# Mutating an antibody Fv against a Microviridae nonstructural protein

The target is a nonstructural protein from unclassified Microviridae.

Target sequence, possibly a single domain: MAIQQIYALRDIKVDAFNKPVLLQNRAVLERALIDAIHDEGNTISIHPEDFQAFHLGEYDESTGKITAKPAEHLFNLSDLGE

Starting Fv, numbered sequentially along each chain: VH: EVQLVESGGGLVQPGGSLRLSCAASGFTITNKYMHWVRQSPGKGLEWVARINTASSYARYADSVKGRFTISADTSKNTAYLQMNSLRAEDTAIYYCSRMVRINGEYRSYWGQGTLVTVSS VL: DIQMTQSPILLSASVGDRVTITCRASQDIVDILAWYQQRTNGSPRLLIYSASNLASGVPSRFSGSRSGTDFTLTISSLQPEDEADYYCQQYLRLPLTFGAGTKVEIK

The predicted pose of the binder on its target:
């Protein structure tokens, strides 16, 4: 798997994107976020309604090439279950 | 020992109101998601509402929007469900519940439930 | 909304039998599925989270598995205390949704 997906959370209170992460696919992102909103004491679990998930592009591990796209809204963290 | 105890259920006529309470002990409800879930023979288990007690941000099932309000009083360590404009289909056992991940392991807590009967 | 279709509705088995209950999600929910047990006059009790992880204090005869959007709860050797209703629940998206339940009877 030479292609990683670039995701970032947007913090709507500060109108900025957090540091992006590289993950294999959206399912890995969703599992990580569900676990995070159930964890005590982190910012995501305290204020998940402040965060939106976006897809920003791809990273080719074999070439080092980043292919960016306009940020694509995936879902709001407030819509995730608990 | 963590406990959730619901109260406030009873018999009420259609169009009436009830307020349910969920008293928590063994943990504080500050900065927690709290849920109401109901159970009836016709619909089984049905999620009703969720509140984030840190921000008071609340989400509701479509079937109860505009009629029910979830809230919390952290000084009393208690969550509430205000139910207005009650209908026969709201007849159910109402549970409060909480799911949390501690040290990588999920835990789920439910109260004993309180029965709400909406009947003429 | 994500619908959870659970089967069978009723399952009658003997002590020692292997029991399987299935649940199908109407769309991809990854592995973000829980199984609950509810005994007569009791509240739901978490058995399995994340499709296959055993909750603390739950006997090892309970297990869960996933194949795509199909999920299975297995009791490897049914015990008398396992007589209960069983529910699957997805927790990926609001509204949280449950299967209709499976009643497990002894004999």
């Amino acid at each position: 798997m030479a292609i990683q997906q670039i995701y970032a959370l947007r913090d709507i209170k500060v109108d900025a994107f957090n540091k992006p992460v590289l993950l294999q696919n959206r399912a890995v992102l969703e599992r990580a976020l569900i676990d995070a909103i159930h964890d005590e004491g982190n910012t995501i679990s305290i204020h998940p309604e402040d965060f939106q998930a976006f897809h920003l592009g791809e990273y080719d591990e074999s070439t080092g090439k980043i292919t960016a796209k306009p940020a694509e809204h995936l879902f709001n963290l407030s819509d995730l279950g608990e | 020992e963590v406990q959730l105890v619901e109260s406030g259920g009873g018999l009420v006529q259609p169009g009436g109101s009830l307020r349910l309470s969920c008293a928590a002990s063994g943990f504080t409800i500050t900065n927690k998601y709290m849920h109401w879930v109901r159970q009836s023979p016709g619909k089984g288990l049905e999620w009703v509402a969720r509140i984030n007690t840190a921000s008071s941000y609340a989400r509701y099932a479509d079937s109860v929007k505009g009629r029910f309000t979830i809230s919390a009083d952290t000084s009393k360590n208690t969550a509430y469900l205000q139910m207005n404009s009650l209908r026969a289909e709201d007849t159910a056992i109402y549970y409060c519940s909480r799911m949390v991940r501690i040290n990588g392991e999920y835990r789920s807590y439910w109260g004993q439930g309180t029965l709400v009967t909406v009947s003429s | 909304d994500i619908q959870m279709t659970q089967s069978p509705i009723l399952l009658s088995a003997s002590v020692g039998d292997r029991v399987t209950i299935t649940c199908r999600a109407s769309q991809d929910i990854v592995d973000i599925l829980a199984w609950y047990q509810q005994r007569t006059n009791g509240s739901p009790r978490l058995l399995i989270y994340s499709a296959s992880n055993l909750a603390s204090g739950v006997p090892s005869r309970f297990s869960g598995s996933r194949s795509g959007t199909d999920f299975t709860l297995t009791i490897s050797s049914l015990q008398p205390e396992d007589e209960a209703d069983y529910y699957c629940q997805q927790y990926l998206r609001l509204p949280l949704t449950f299967g209709a339940g499976t009643k497990v009877e002894i004999k």

All structures and binding outcomes here are computational predictions, and none has been measured.

## Round 1: VH R98H and VL I32Y

VH R98, in CDR-H3, forms a salt bridge with target E40, while VL I32, in CDR-L1, rests against target I34. With both mutations, predicted binding is far weaker, and the starting design remains the parent.

No reliable complex emerges, so there are no new contacts to inspect. Lost charge or crowding by the larger tyrosine could be responsible.

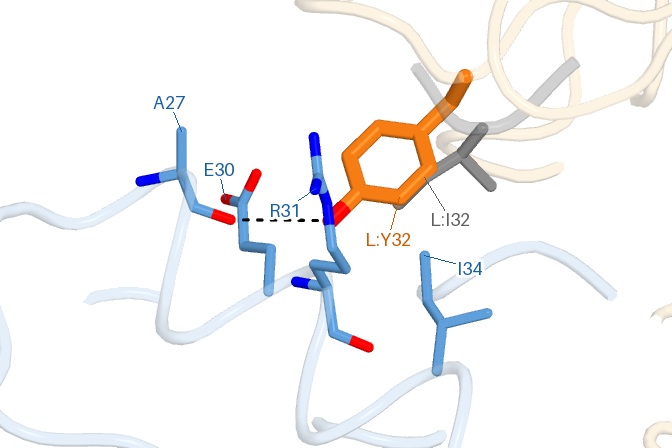
VL I32Y near target A27, E30, R31 and I34, with the old side chain gray, the new one orange and target residues blue. Only one of the repeated predictions is pictured each time, with dashes for its possible hydrogen bonds; the text goes by what most predictions agree on, which may be fewer bonds.

## Round 2: VL V30L

VL V30, in CDR-L1, touches target A27. The mutant scores about level with the parent and is not kept. Leucine meets the same alanine, suggesting that its extra carbon adds little.

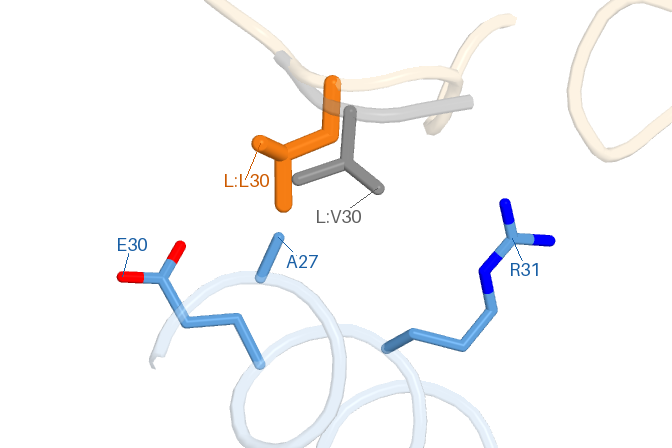
VL V30L beside target A27, E30 and R31.

## Round 3: VH Y33I/Y106E

VH Y33, in CDR-H1, lies against target P48 and E82. VH Y106, in CDR-H3, contacts target D35 and H38 and hydrogen-bonds to the aspartate. The pair is expected to reduce affinity and is dropped.

VH I33 only grazes the target. VH E106 hydrogen-bonds to target H38 but brings negative charge close to target D35, and salt bridges to target D39 and E40 disappear. Repulsion and poorer packing may both contribute.

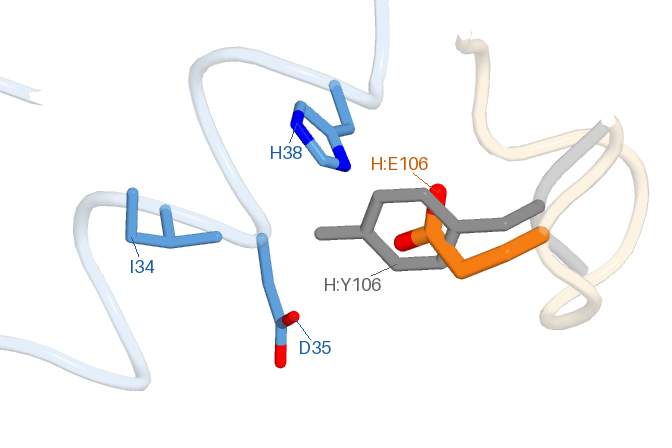
VH Y106E with target I34, D35 and H38.

## Round 4: VL L92D

In CDR-L3, VL L92 packs against target E30 and I34 and shares a backbone hydrogen bond with target G81. Predicted binding is weaker with aspartate, so the parent stays.

The backbone bond survives, but the packing is gone and the new carboxylate sits near target E30. Trading a nonpolar contact for like charges is a plausible cost.

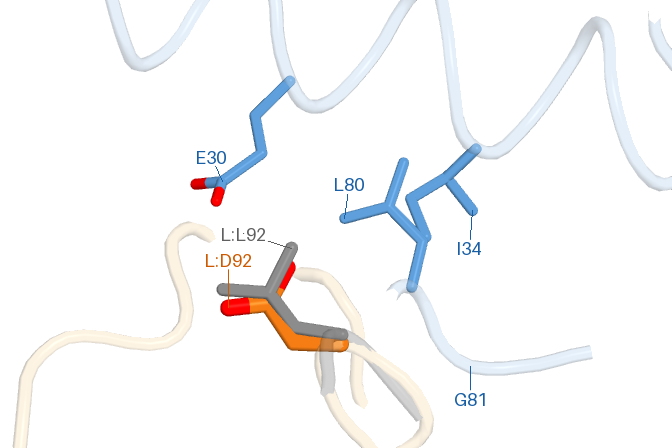
VL L92D among target E30, I34, L80 and G81.

## Round 5: VH R98H/Y106E and VL D31P/L92V

VH R98 pairs with target E40, and VL D31, in CDR-L1, with target R31. VH Y106 contacts target D35 and H38, while VL L92 contacts target E30, I34 and G81. The combination scores far below the parent and is discarded.

The binder cannot be placed with confidence. VH R98H also featured in round 1, which makes it a suspect, but neither round isolates it.

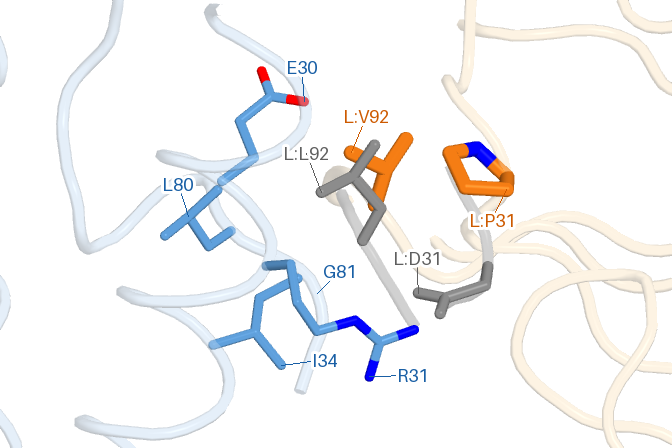
VL D31P/L92V with target E30, R31, I34, L80 and G81.

## Round 6: VH Y33F and VL L92D

VH Y33, against target P48 and E82, loses its hydroxyl, and VL L92, against target E30 and I34, again becomes aspartate. Predicted binding is essentially unchanged, and neither mutation is kept.

VH F33 preserves the ring's contacts, and VL D92 still faces target E30. New packing by VH R50 on target E82 and VL R93 on target L80 may offset the aspartate's cost, though the contacts give no clear explanation.

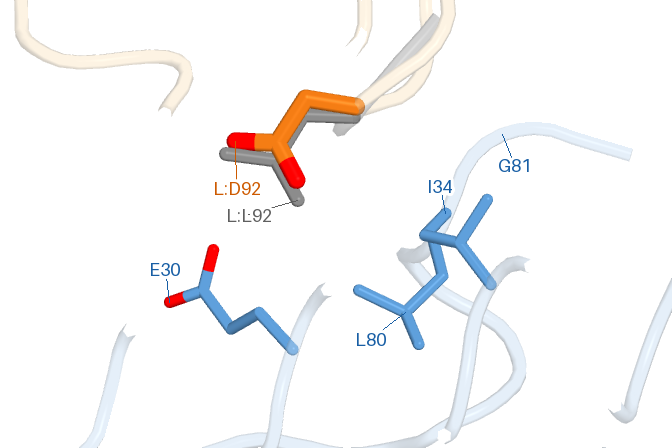
VL L92D near target E30, I34, L80 and G81.

## Round 7: VH Y57F

VH Y57, in CDR-H2, leans on target E49 and S78. Phenylalanine scores about the same, and the parent stands. Both contacts persist, so the hydroxyl appears dispensable.

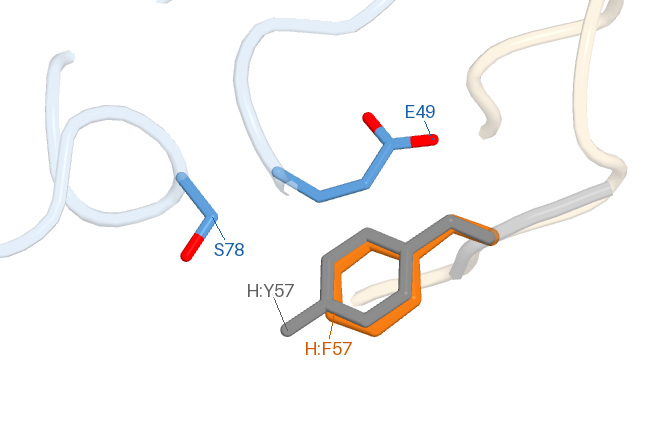
VH Y57F beside target E49 and S78.

## Round 8: VH Y57H/R101I

VH Y57 touches target E49 and S78. VH R101, in CDR-H3, forms salt bridges with target D35 and D39 and a backbone hydrogen bond with target H38. These mutations are expected to reduce affinity sharply and are rejected.

The predicted arrangement is too uncertain to read. Isoleucine cannot pair with either aspartate, a likely cost, but the histidine's share is unknown.

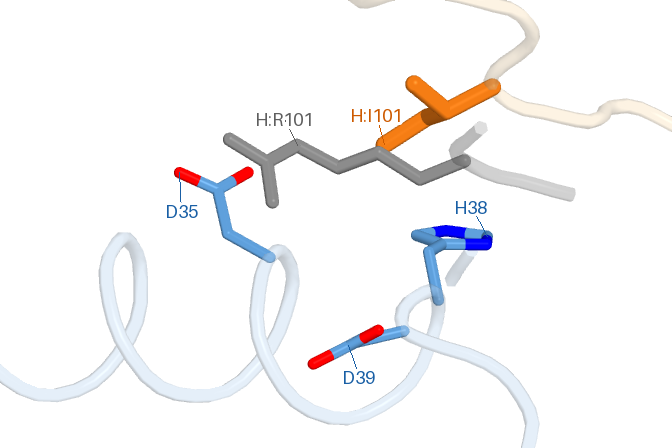
VH R101I with target D35, H38 and D39.

## Round 9: VH Y106W

VH Y106 hydrogen-bonds to target D35 and packs against both it and target H38. With tryptophan, predicted binding is stronger, and this design becomes the parent.

VH W106 spans target I34, H38 and E82, while VL Y91 gains a backbone hydrogen bond with target E82. The broader ring probably fills this space better. VH R98 loses its salt bridge to target E40, so that bridge alone is unlikely to explain rounds 1 and 5.

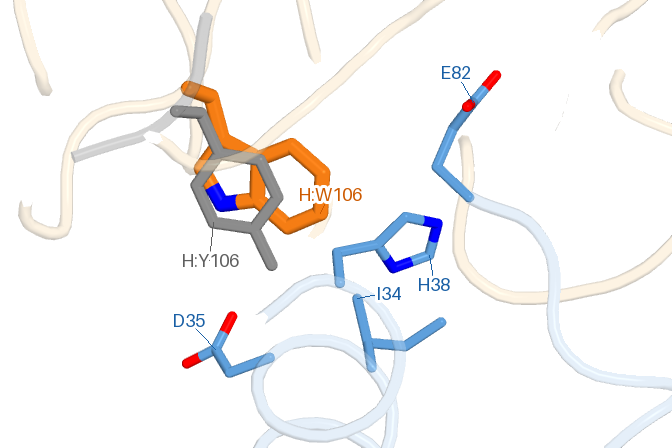
VH Y106W among target I34, D35, H38 and E82.

## Round 10: VH Y57F

In the new parent, VH Y57 still rests on target E49 and S78. Removing its hydroxyl again leaves predicted binding about the same, and tyrosine stays. Phenylalanine keeps both contacts, which suggests that the ring supplies them.

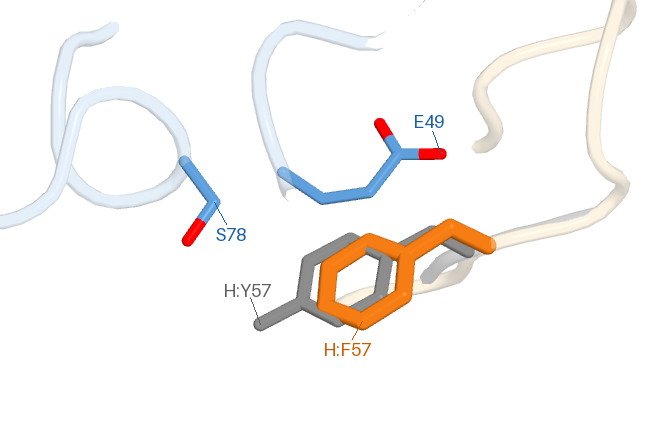
VH Y57F with target E49 and S78.

## Round 11: VH Y57I and VL D31L

These mutations replace the VH ring lying against target E49 and S78 and the VL carboxylate paired with target R31. The variant scores below the parent and is set aside.

VH I57 reaches target E49 but no longer S78, and VL L31 merely brushes target R31. The smaller packing surface, the missing salt bridge or both could account for the decline.

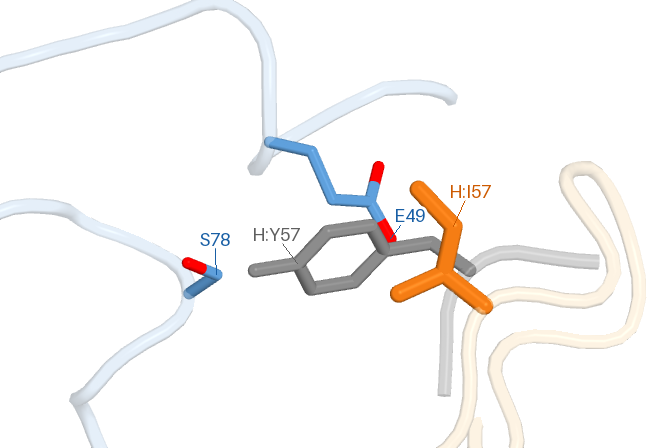
VH Y57I near target E49 and S78.

## Round 12: VH M99H

VH M99, in CDR-H3, now packs against target E82. Histidine is expected to reduce affinity, so methionine is retained.

VH H99 touches the same glutamate, but VH Y33 loses target I37, and VL L94 and L96 lose target G81. The rigid ring may disturb neighboring packing in this parent.

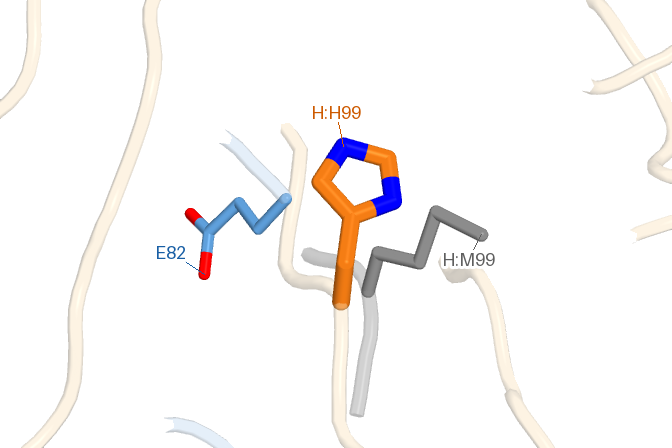
VH M99H beside target E82.

## Round 13: VH Y57R and VL L94N

VH Y57 contacts target E49 and S78. VL L94, in CDR-L3, touches target G81 and shares a backbone hydrogen bond with target D79. The double mutant scores above the parent and replaces it.

VH R57 forms a salt bridge with target E49. VL N94 keeps the backbone bond and adds hydrogen bonds to the backbone of target S78, L80 and E82. Both polar side chains seem suited to this acidic region, but their contributions cannot be separated.

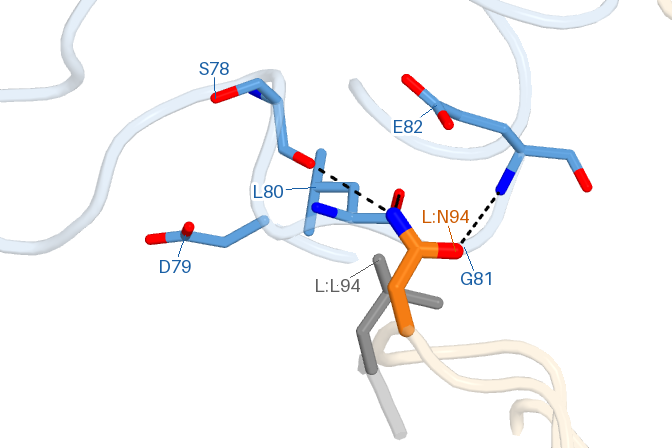
VL L94N along target S78, D79, L80, G81 and E82.

## Round 14: VH R57Y/M99H and VL Y91K/N94L

Two reversions remove the VH R57 bridge to target E49 and the VL N94 side chain's bonds to the target backbone. In this parent, VH M99 only skims target H38, and VL Y91, in CDR-L3, packs against target I34. Predicted binding is stronger, and all four mutations carry forward.

VH H99 hydrogen-bonds to target E82, VL K91 makes a backbone hydrogen bond with it, and both pack against it. VH Y57 regains target S78, and VL L94 holds the bond to target D79.

This design differs from the round 12 variant only by VL Y91K, so lysine appears to help when VH H99 is present. Its charge may suit the acidic end of the target chain, although it makes no modelled salt bridge.

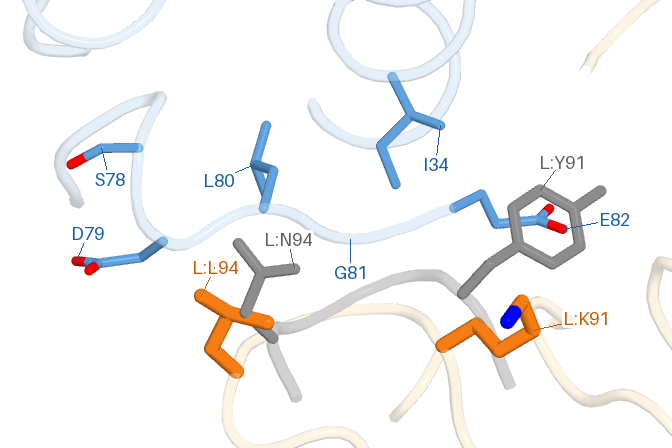
VL Y91K/N94L with target I34 and S78 through E82.

## Round 15: VH W106Y

VH W106, lying across target I34, H38 and E82, returns to tyrosine. The reversion scores below the parent, and tryptophan stays.

VH Y106 hydrogen-bonds to target D35 and the backbone of target I34, but packs only against target H38. As in round 9, broad packing seems to outweigh hydrogen bonding here.

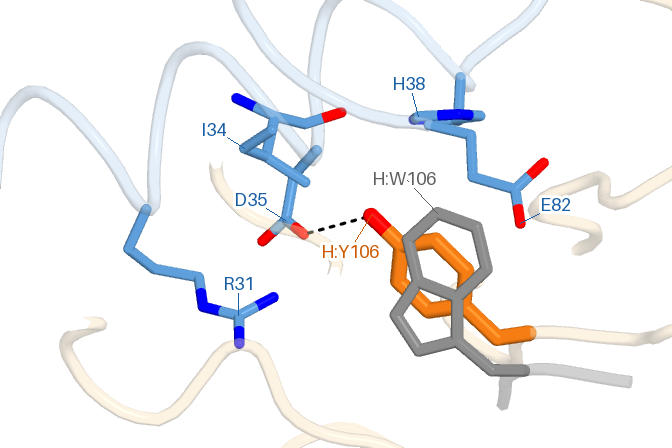
VH W106Y near target R31, I34, D35, H38 and E82.

## What this target wants from a binder

The best design comes from round 14. It carries VH M99H/Y106W and VL Y91K, has a confidently modelled interface and scores far above the start.

Final sequence: VH: EVQLVESGGGLVQPGGSLRLSCAASGFTITNKYMHWVRQSPGKGLEWVARINTASSYARYADSVKGRFTISADTSKNTAYLQMNSLRAEDTAIYYCSRHVRINGEWRSYWGQGTLVTVSS VL: DIQMTQSPILLSASVGDRVTITCRASQDIVDILAWYQQRTNGSPRLLIYSASNLASGVPSRFSGSRSGTDFTLTISSLQPEDEADYYCQQKLRLPLTFGAGTKVEIK

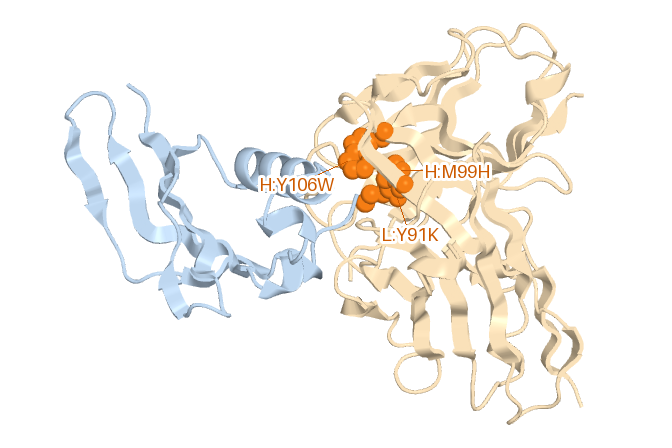
The final complex, with the target pale blue, the binder pale orange, and VH M99H/Y106W and VL Y91K as orange spheres.

The predictions favor a large aromatic at VH 106, covering target I34, H38 and E82, with VH H99 and VL K91 together around target E82.

Complementary charges persist around them: VH R101 with target D35 and D39, VH R59 with target D79, VL R93 with target E30, and VL D31 with target R31. VH N52 and S55 hydrogen-bond to target E49, while VH R50 and the CDR-L3 backbone hold the backbone of target S78 through G81. None of these interactions is tested alone.

Aromatic rings appear to suit VH 33 and VH 57, although VH R57 combined with VL N94 is also favored. Leucine is preferred over aspartate at VL 92.

The predictions caution against placing acidic side chains beside target D35 or E30 and against using VH H99 without VL K91. Replacing VH R98 or R101 also looks risky, though that evidence comes only from combined mutations.